# A nanobody against the ribonuclease P protein of Nitrospirota

The starting design is a nanobody that lays all three CDRs across a lysine- and arginine-rich face of the ribonuclease P protein component from Nitrospirota.

Target: MVEGLLKTEEPKGESGFRPPKVTLKRLTRPEIRNVFEKGRKVLSSAFVLFFIESRASTPPSYSIQVKKKLGTAAERNRTKRIFREALQRHKLLLKGYQLILIPRSDSKGIGLNDAVDQVMKIFLGMQRKK

Starting nanobody: QVQLQESGGGLVQAGGSLRLSCAVSGSNILPVYVGWYRQAPGKQREFVASIWANGDIKYRDSVKGRFTISRDNAKNTVYLQMNSLKPEDTAVYYCNAPVFNFDTITLSDPYWGQGTQVTVSS

Co-folded model of the target and the binder:
Amino acid sequence: MVEGLLKTEEPKGESGFRPPKVTLKRLTRPEIRNVFEKGRKVLSSAFVLFFIESRASTPPSYSIQVKKKLGTAAERNRTKRIFREALQRHKLLLKGYQLILIPRSDSKGIGLNDAVDQVMKIFLGMQRKK
Amino acid sequence: QVQLQESGGGLVQAGGSLRLSCAVSGSNILPVYVGWYRQAPGKQREFVASIWANGDIKYRDSVKGRFTISRDNAKNTVYLQMNSLKPEDTAVYYCNAPVFNFDTITLSDPYWGQGTQVTVSS
Repeated sequence: MVEGLLKTEEPKGESGFRPPKVTLKRLTRPEIRNVFEKGRKVLSSAFVLFFIESRASTPPSYSIQVKKKLGTAAERNRTKRIFREALQRHKLLLKGYQLILIPRSDSKGIGLNDAVDQVMKIFLGMQRKK
Repeated sequence: QVQLQESGGGLVQAGGSLRLSCAVSGSNILPVYVGWYRQAPGKQREFVASIWANGDIKYRDSVKGRFTISRDNAKNTVYLQMNSLKPEDTAVYYCNAPVFNFDTITLSDPYWGQGTQVTVSS
């Protein structure tokens, strides 16, 4: 169950309450090996995702791997930025997950809203077979 | 530098068996996916079998029950055991692998091997 989203950019002093900070972290090298070797795989039209569930209190952690054949350096950088932002928007849902996201080559023109939708749809797939 | 080396091809009579190997060499790497493909003369390359680092396996329907794919993660080597071979299995067999490099934290485009010939005589 996902608690309501808390904005970290609210003005200081408004209520004296600071929302809990959830930081989307990078996977370490041993974590990347473990996700590839022990994780589950889900597919979407836009990417392949490997993931493993850890403790629910653990910050979400990720790697985005954009293959050279996807396109030019500019296209690869844009694609990486879009999926990083899509993960950021879902970070509360992704708590307790370690994931590797590999965009498909035909997703190089994907917009942010579509990427956000695809990540949400994959989250539902991650819940299957629990 | 990453290299893929297929081996184990040859000539065999129908009903026979062969064991192909795909050795992936390189420093501090993981083949995330290894796929076997084959190409007969005058035909398009076709998927045969695949195995992911996590053990997920897929087979082309026409080889299910006859071919078995496996991997040895310690050696970064994938095997294709081919039993009950038929003349229609005659082809050059290629392995294909995108490889993760832990030194650079990058996933490569897929490497291809040079292929190994499998010939099944009737």

Nothing here was measured: structures and binding effects alike are computed predictions. Numbering is sequential along each chain, without an antibody scheme.

Binder residues L30 and V32 of CDR1 and F100 of CDR3 gather around F36 on a target helix. CDR2 meets the end of that helix and the nearby strands, with binder N54 hydrogen-bonding to the backbone of target F36 and G39. CDR3 stretches from target R29, past strand residue Q65, to K68 and K69. Each candidate makes substitutions in the parent sequence, the best binder so far.

## CDR contacts along the target helix

F102L is predicted to be strongly deleterious. In the parent sequence, this CDR3 phenylalanine rests on target I32 and R33 while its backbone hydrogen-bonds to R29. The leucine variant cannot be placed reliably, which suggests that a smaller, branched side chain is a poor replacement for the flat ring.

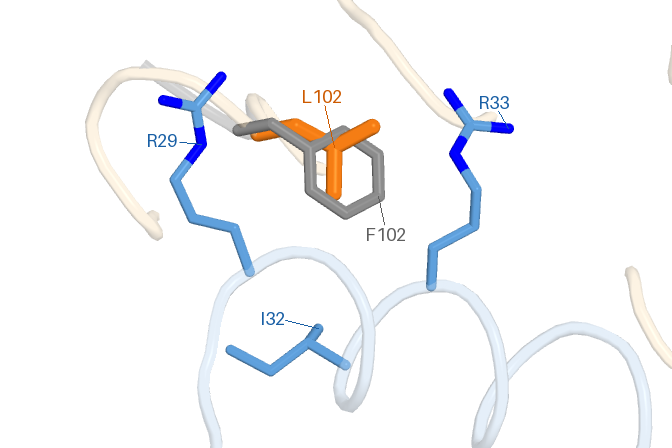
F102L beside target R29, I32 and R33, with the old side chain gray, the new one orange and target residues blue. Each close-up shows one of several predicted models, with close polar atoms joined by dashes; only those that persist from model to model count as bonds in the text.

V32M+A53N is expected to reduce affinity sharply. Binder V32 originally touches target F36, and A53 in CDR2 sits against target E37. Both replacements are larger and may crowd the helix, but no dependable complex emerges to show which is responsible.

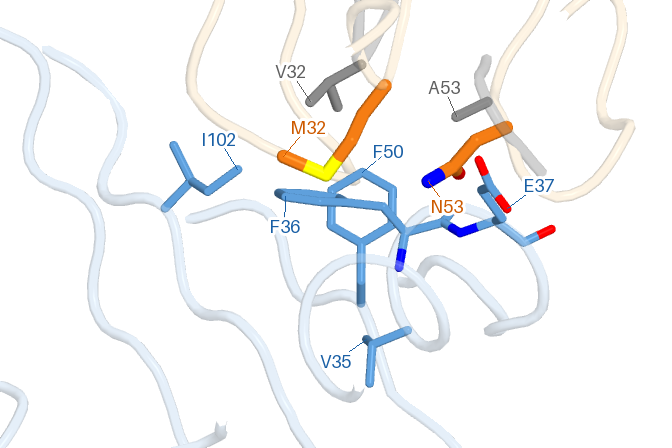
V32M+A53N overlaid on the parent pose, near target F36, E37 and F50.

F102L+I105L is computed to be highly unfavorable. Binder I105 normally leans on target R29 and makes a backbone hydrogen bond to Q65. The variant's binding mode is uncertain, and since F102L alone incurs a large penalty, little can be inferred about I105L.

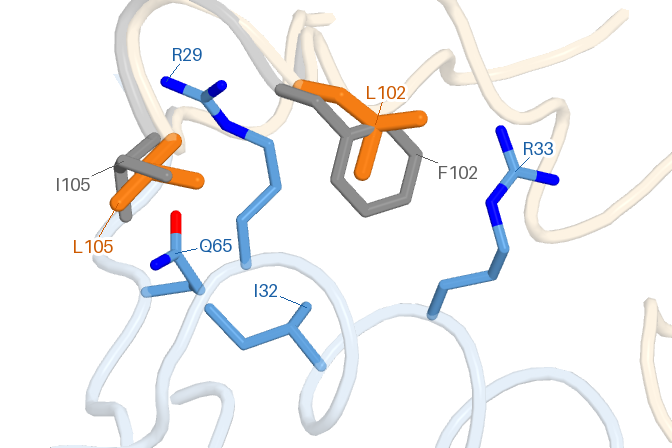
F102L+I105L with target R29, I32, R33 and Q65.

With A53M+F100W, the modelled interface deteriorates severely. Binder F100 fits among target I32, F36 and Q65, where tryptophan may be too bulky, as methionine may be beside target E37. Without a trustworthy pose, crowding remains a guess.

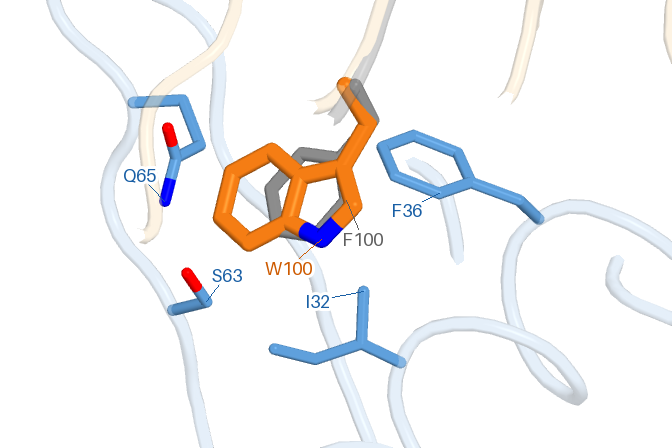
F100W superimposed on the parent pose, among target I32, F36, S63 and Q65.

A large loss of affinity is predicted for I29R+F100H. Binder I29 in CDR1 only grazes target R33, but arginine would bring like charges together. Histidine meanwhile offers target I32 and F36 a more polar ring. Either could explain why the candidate finds no convincing placement.

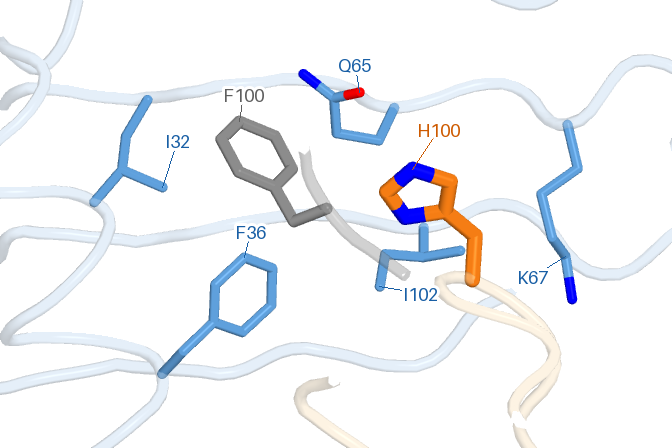
F100H laid onto the parent pose, near target I32, F36 and Q65.

## CDR3 along the target strand, and the CDR2 edge

L107F is computed to be very unfavorable. Binder L107 nestles against target strand residues Q65 and I102, with a backbone hydrogen bond to Q65. The variant has no reliable pose, possibly because a rigid ring cannot fit there while that bond is kept.

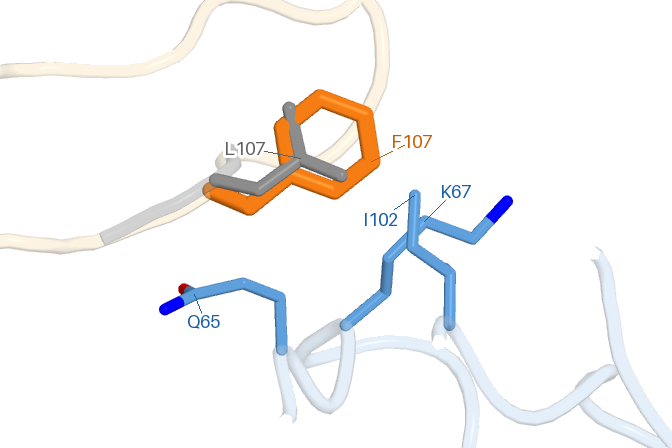
L107F beside target Q65, K67 and I102.

A53L+L107I is predicted to be strongly deleterious. Leucine adds bulk against target E37, while isoleucine moves a branch closer to the binder backbone that bonds to target Q65. The complex is too uncertain to separate these effects.

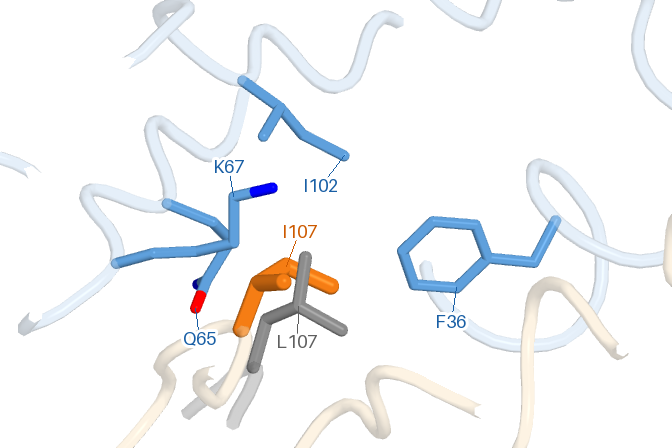
L107I overlaid on the parent pose, with target Q65, K67 and I102.

The modelled interface deteriorates markedly with F100M+I105T. Methionine removes the aromatic partner of target F36, and threonine offers less hydrocarbon to target R29. Poorer packing is plausible, although the new contacts cannot be established.

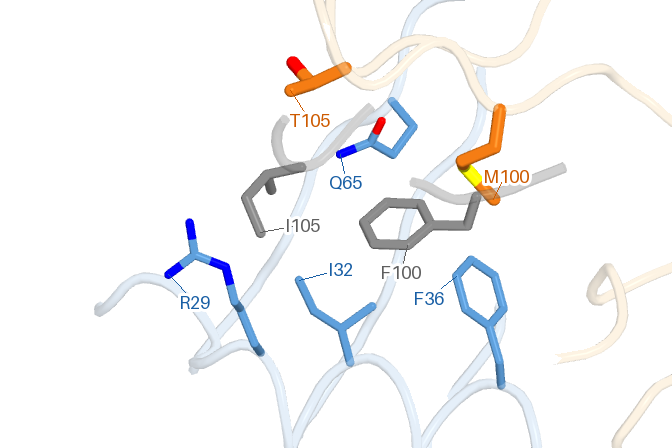
F100M+I105T placed on the parent pose, with target R29, I32, F36 and Q65.

D56L+D109I is expected to reduce affinity greatly. Binder D56 in CDR2 merely brushes target K41, whereas D109 in CDR3 lies against target K68 and K69 and hydrogen-bonds to their backbone. No credible pose results, perhaps because both substitutions remove negative charge near lysines and isoleucine's side chain cannot hydrogen-bond.

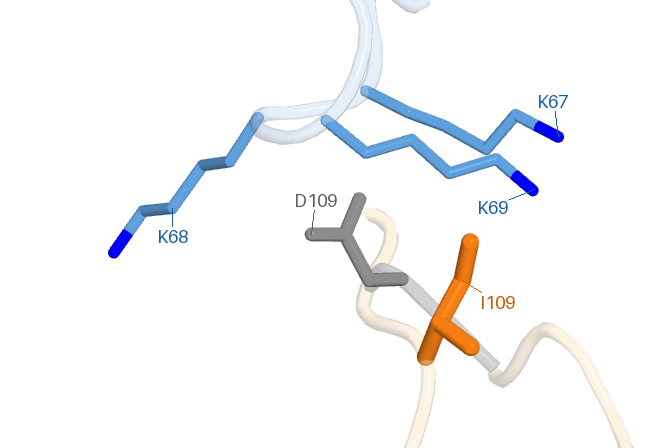
D109I superimposed on the parent pose, beside target K67, K68 and K69.

D56E+F102L is computed to be highly unfavorable. Glutamate preserves the charge near target K41, but the ring on target I32 and R33 is again missing. F102L could account for the unresolved pose by itself, leaving the effect of D56E unknown.

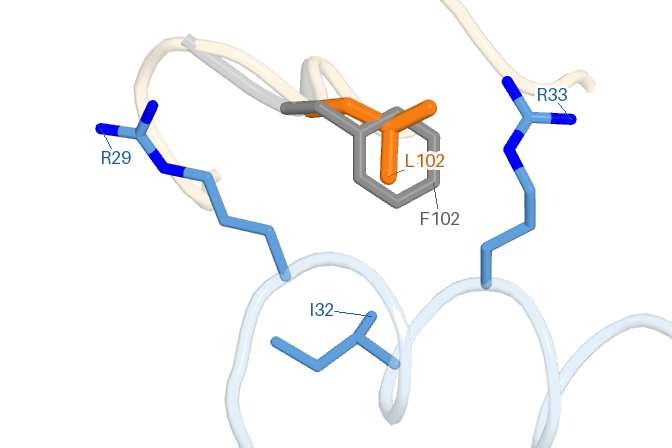
F102L against target R29, I32 and R33.

T106K+D109Q is predicted to be deleterious, though less severely. Binder position 106 skims target Q65 with either residue. Binder Q109 loses the hydrogen bonds to the backbone of target K68 and K69, keeping only a glancing contact with K68, and binder A53 and N54 no longer rest on target E37. The lost aspartate is a likely cause, but adding lysine near a basic surface may contribute. The starting design remains the parent sequence.

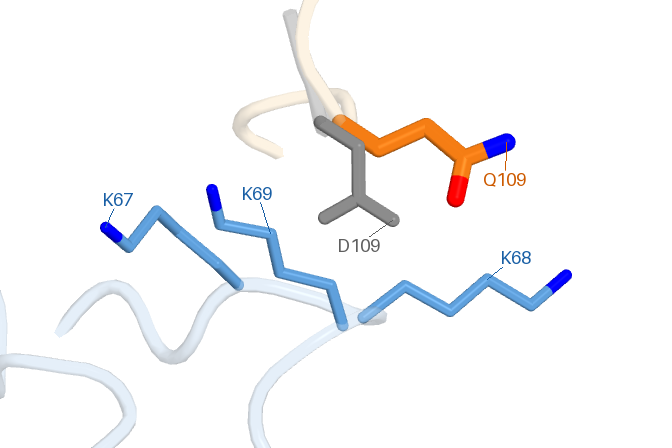
D109Q with target K67, K68 and K69.

## CDR2 and the middle of CDR3

W52Q+I105L is expected to enhance affinity. Binder W52 contacts target K41 and F50, and glutamine keeps only K41. Binder L105 preserves the packing on target R29 and the backbone bond to Q65, while binder N54 gains contact with target K38. A smaller residue may let CDR2 settle differently, but neither substitution is isolated. Both enter the parent sequence.

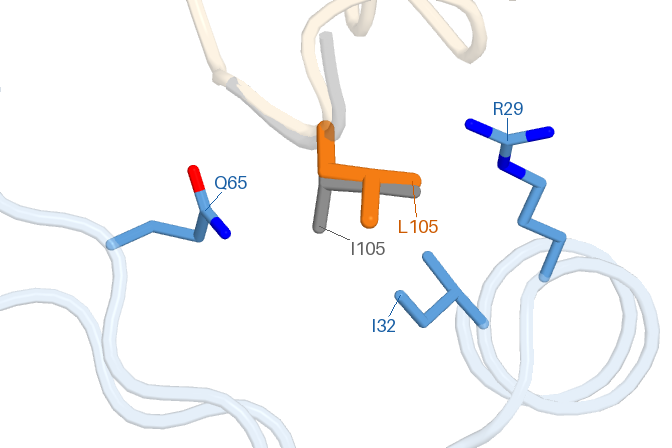
I105L beside target R29, I32 and Q65.

With Q52T+A53Y, the modelled interface deteriorates sharply. Threonine may fall short of target K41, which binder Q52 reaches, and tyrosine puts a large ring where alanine meets target E37. The pose is unreliable, as with every enlargement of binder A53, though each came with another substitution.

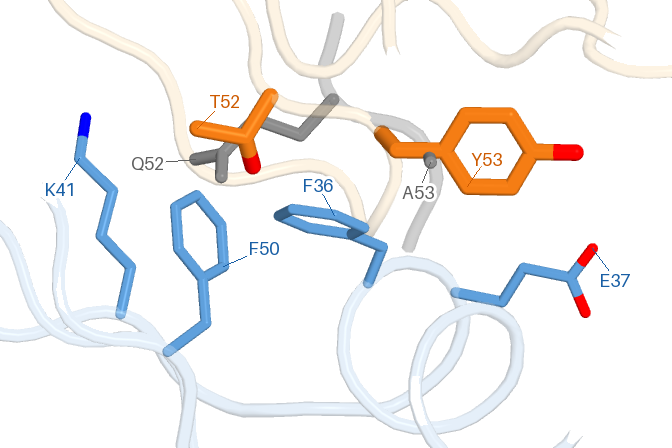
Q52T+A53Y with target F36, E37, K41 and F50.

L107H+D109W is predicted to be severely deleterious. Histidine brings a polar ring to leucine's site on target Q65 and I102, and tryptophan removes the carboxylate beside target K68 and K69. Both plausibly disrupt CDR3, and no clear binding mode is found.

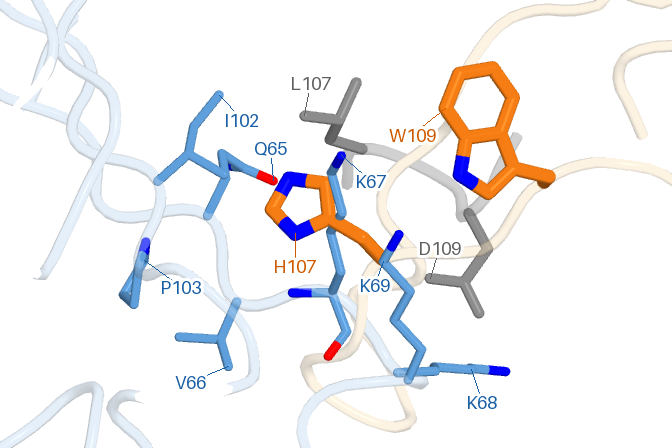
L107H+D109W overlaid on the parent pose, near target Q65, K68, K69 and I102.

V32M+L107I is computed to be strongly unfavorable. In this parent sequence, binder V32 touches target F36 and F50, and binder L107 still lies on target Q65 and I102. Both replacements are hydrophobic, yet the complex becomes uncertain, suggesting that shape matters at one site or both.

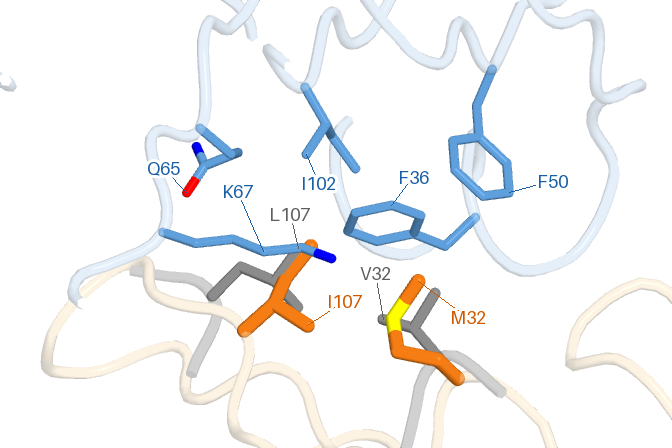
V32M+L107I among target F36, F50, Q65 and I102.

## CDR3 between target R29 and the lysine cluster

L105G+P110D is predicted to be beneficial. Glycine gives up the packing on target R29 but retains the backbone bond to Q65, and the backbone of binder D103 gains a hydrogen bond to target R29. Where binder P110 scarcely reaches target K69, aspartate forms a salt bridge with target K67. Charge pairing and a more flexible loop may both help, and the pair is carried forward.

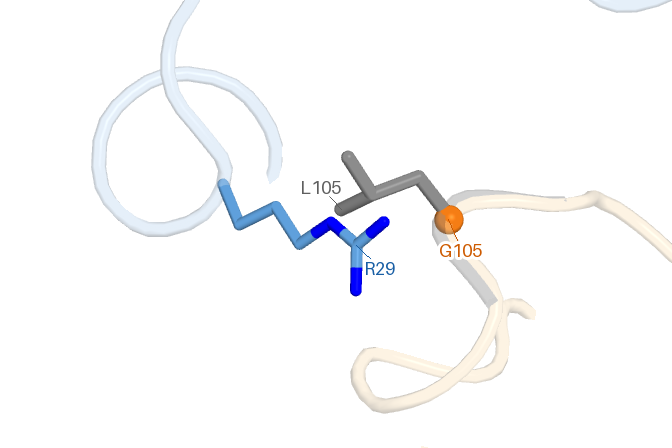
L105G next to target R29.

The modelled interface improves with P98E. Proline at this CDR3 position hardly contacts target K67, whereas glutamate forms a salt bridge with it, and binder D110 switches its bridge to target K69. Binder L30 gains contact with target R33, while binder V32 and N54 lose target F50 and K38, respectively. Engaging more of the lysine cluster probably outweighs those losses. P98E joins the parent sequence.

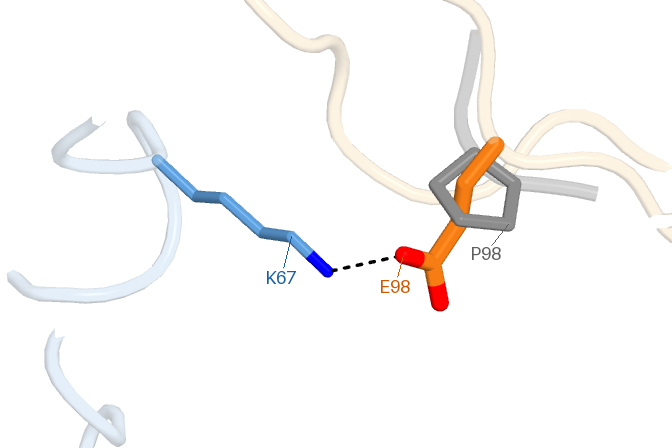
P98E next to target K67.

G105V+S108N is expected to reduce affinity substantially. Valine keeps the backbone bond to target Q65 and adds packing on R29 and I32, while asparagine loses serine's faint contact with target K67. Elsewhere, binder L30 leaves target R33 and F36, binder N54 shifts its backbone bond from target F36 to E37 and touches K38, and binder E98 gains a salt bridge with target K41. The nanobody appears to shift at the expense of its fit around target F36, and neither substitution is kept.

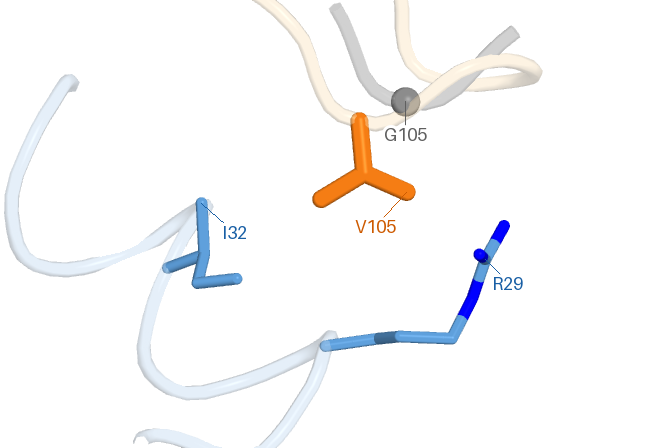
G105V near target R29 and I32, with the parent binder laid onto the new pose.

## The whole interface

The best design carries W52Q+P98E+I105G+P110D relative to the start, and is computed to be far more favorable, with a confidently modelled interface.

Final nanobody: QVQLQESGGGLVQAGGSLRLSCAVSGSNILPVYVGWYRQAPGKQREFVASIQANGDIKYRDSVKGRFTISRDNAKNTVYLQMNSLKPEDTAVYYCNAEVFNFDTGTLSDDYWGQGTQVTVSS

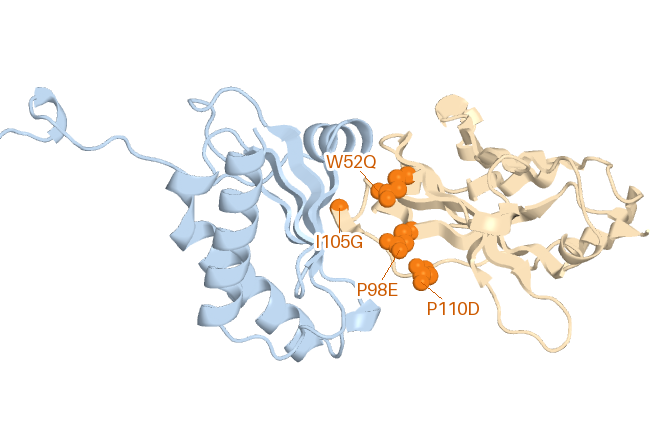
The final complex, with the target pale blue, the binder pale orange and side chains that differ from the start as orange spheres.

The predictions favor a closely fitted hydrophobic center. On the binder, that means phenylalanines at 100 and 102 against the target helix, L30 and V32 around target F36, and leucine at 107 against target Q65 and I102. Single substitutions support F102 and L107 directly; the case for F100, V32 and a small residue at 53 rests on paired changes.

Around that center, the models favor keeping the hydrogen bonds from binder N54 to the target backbone, and from the CDR3 backbone to target R29 and Q65. Binder position 105 can supply its bond as glycine, and 52 need not be aromatic. Acidic side chains at binder 98, 109 and 110 suit target K67, K68 and K69, with E98 the clearest evidence. The predictions argue against adding bulk at binder 32, 53 or 107, replacing either phenylalanine, or removing the carboxylate at 109.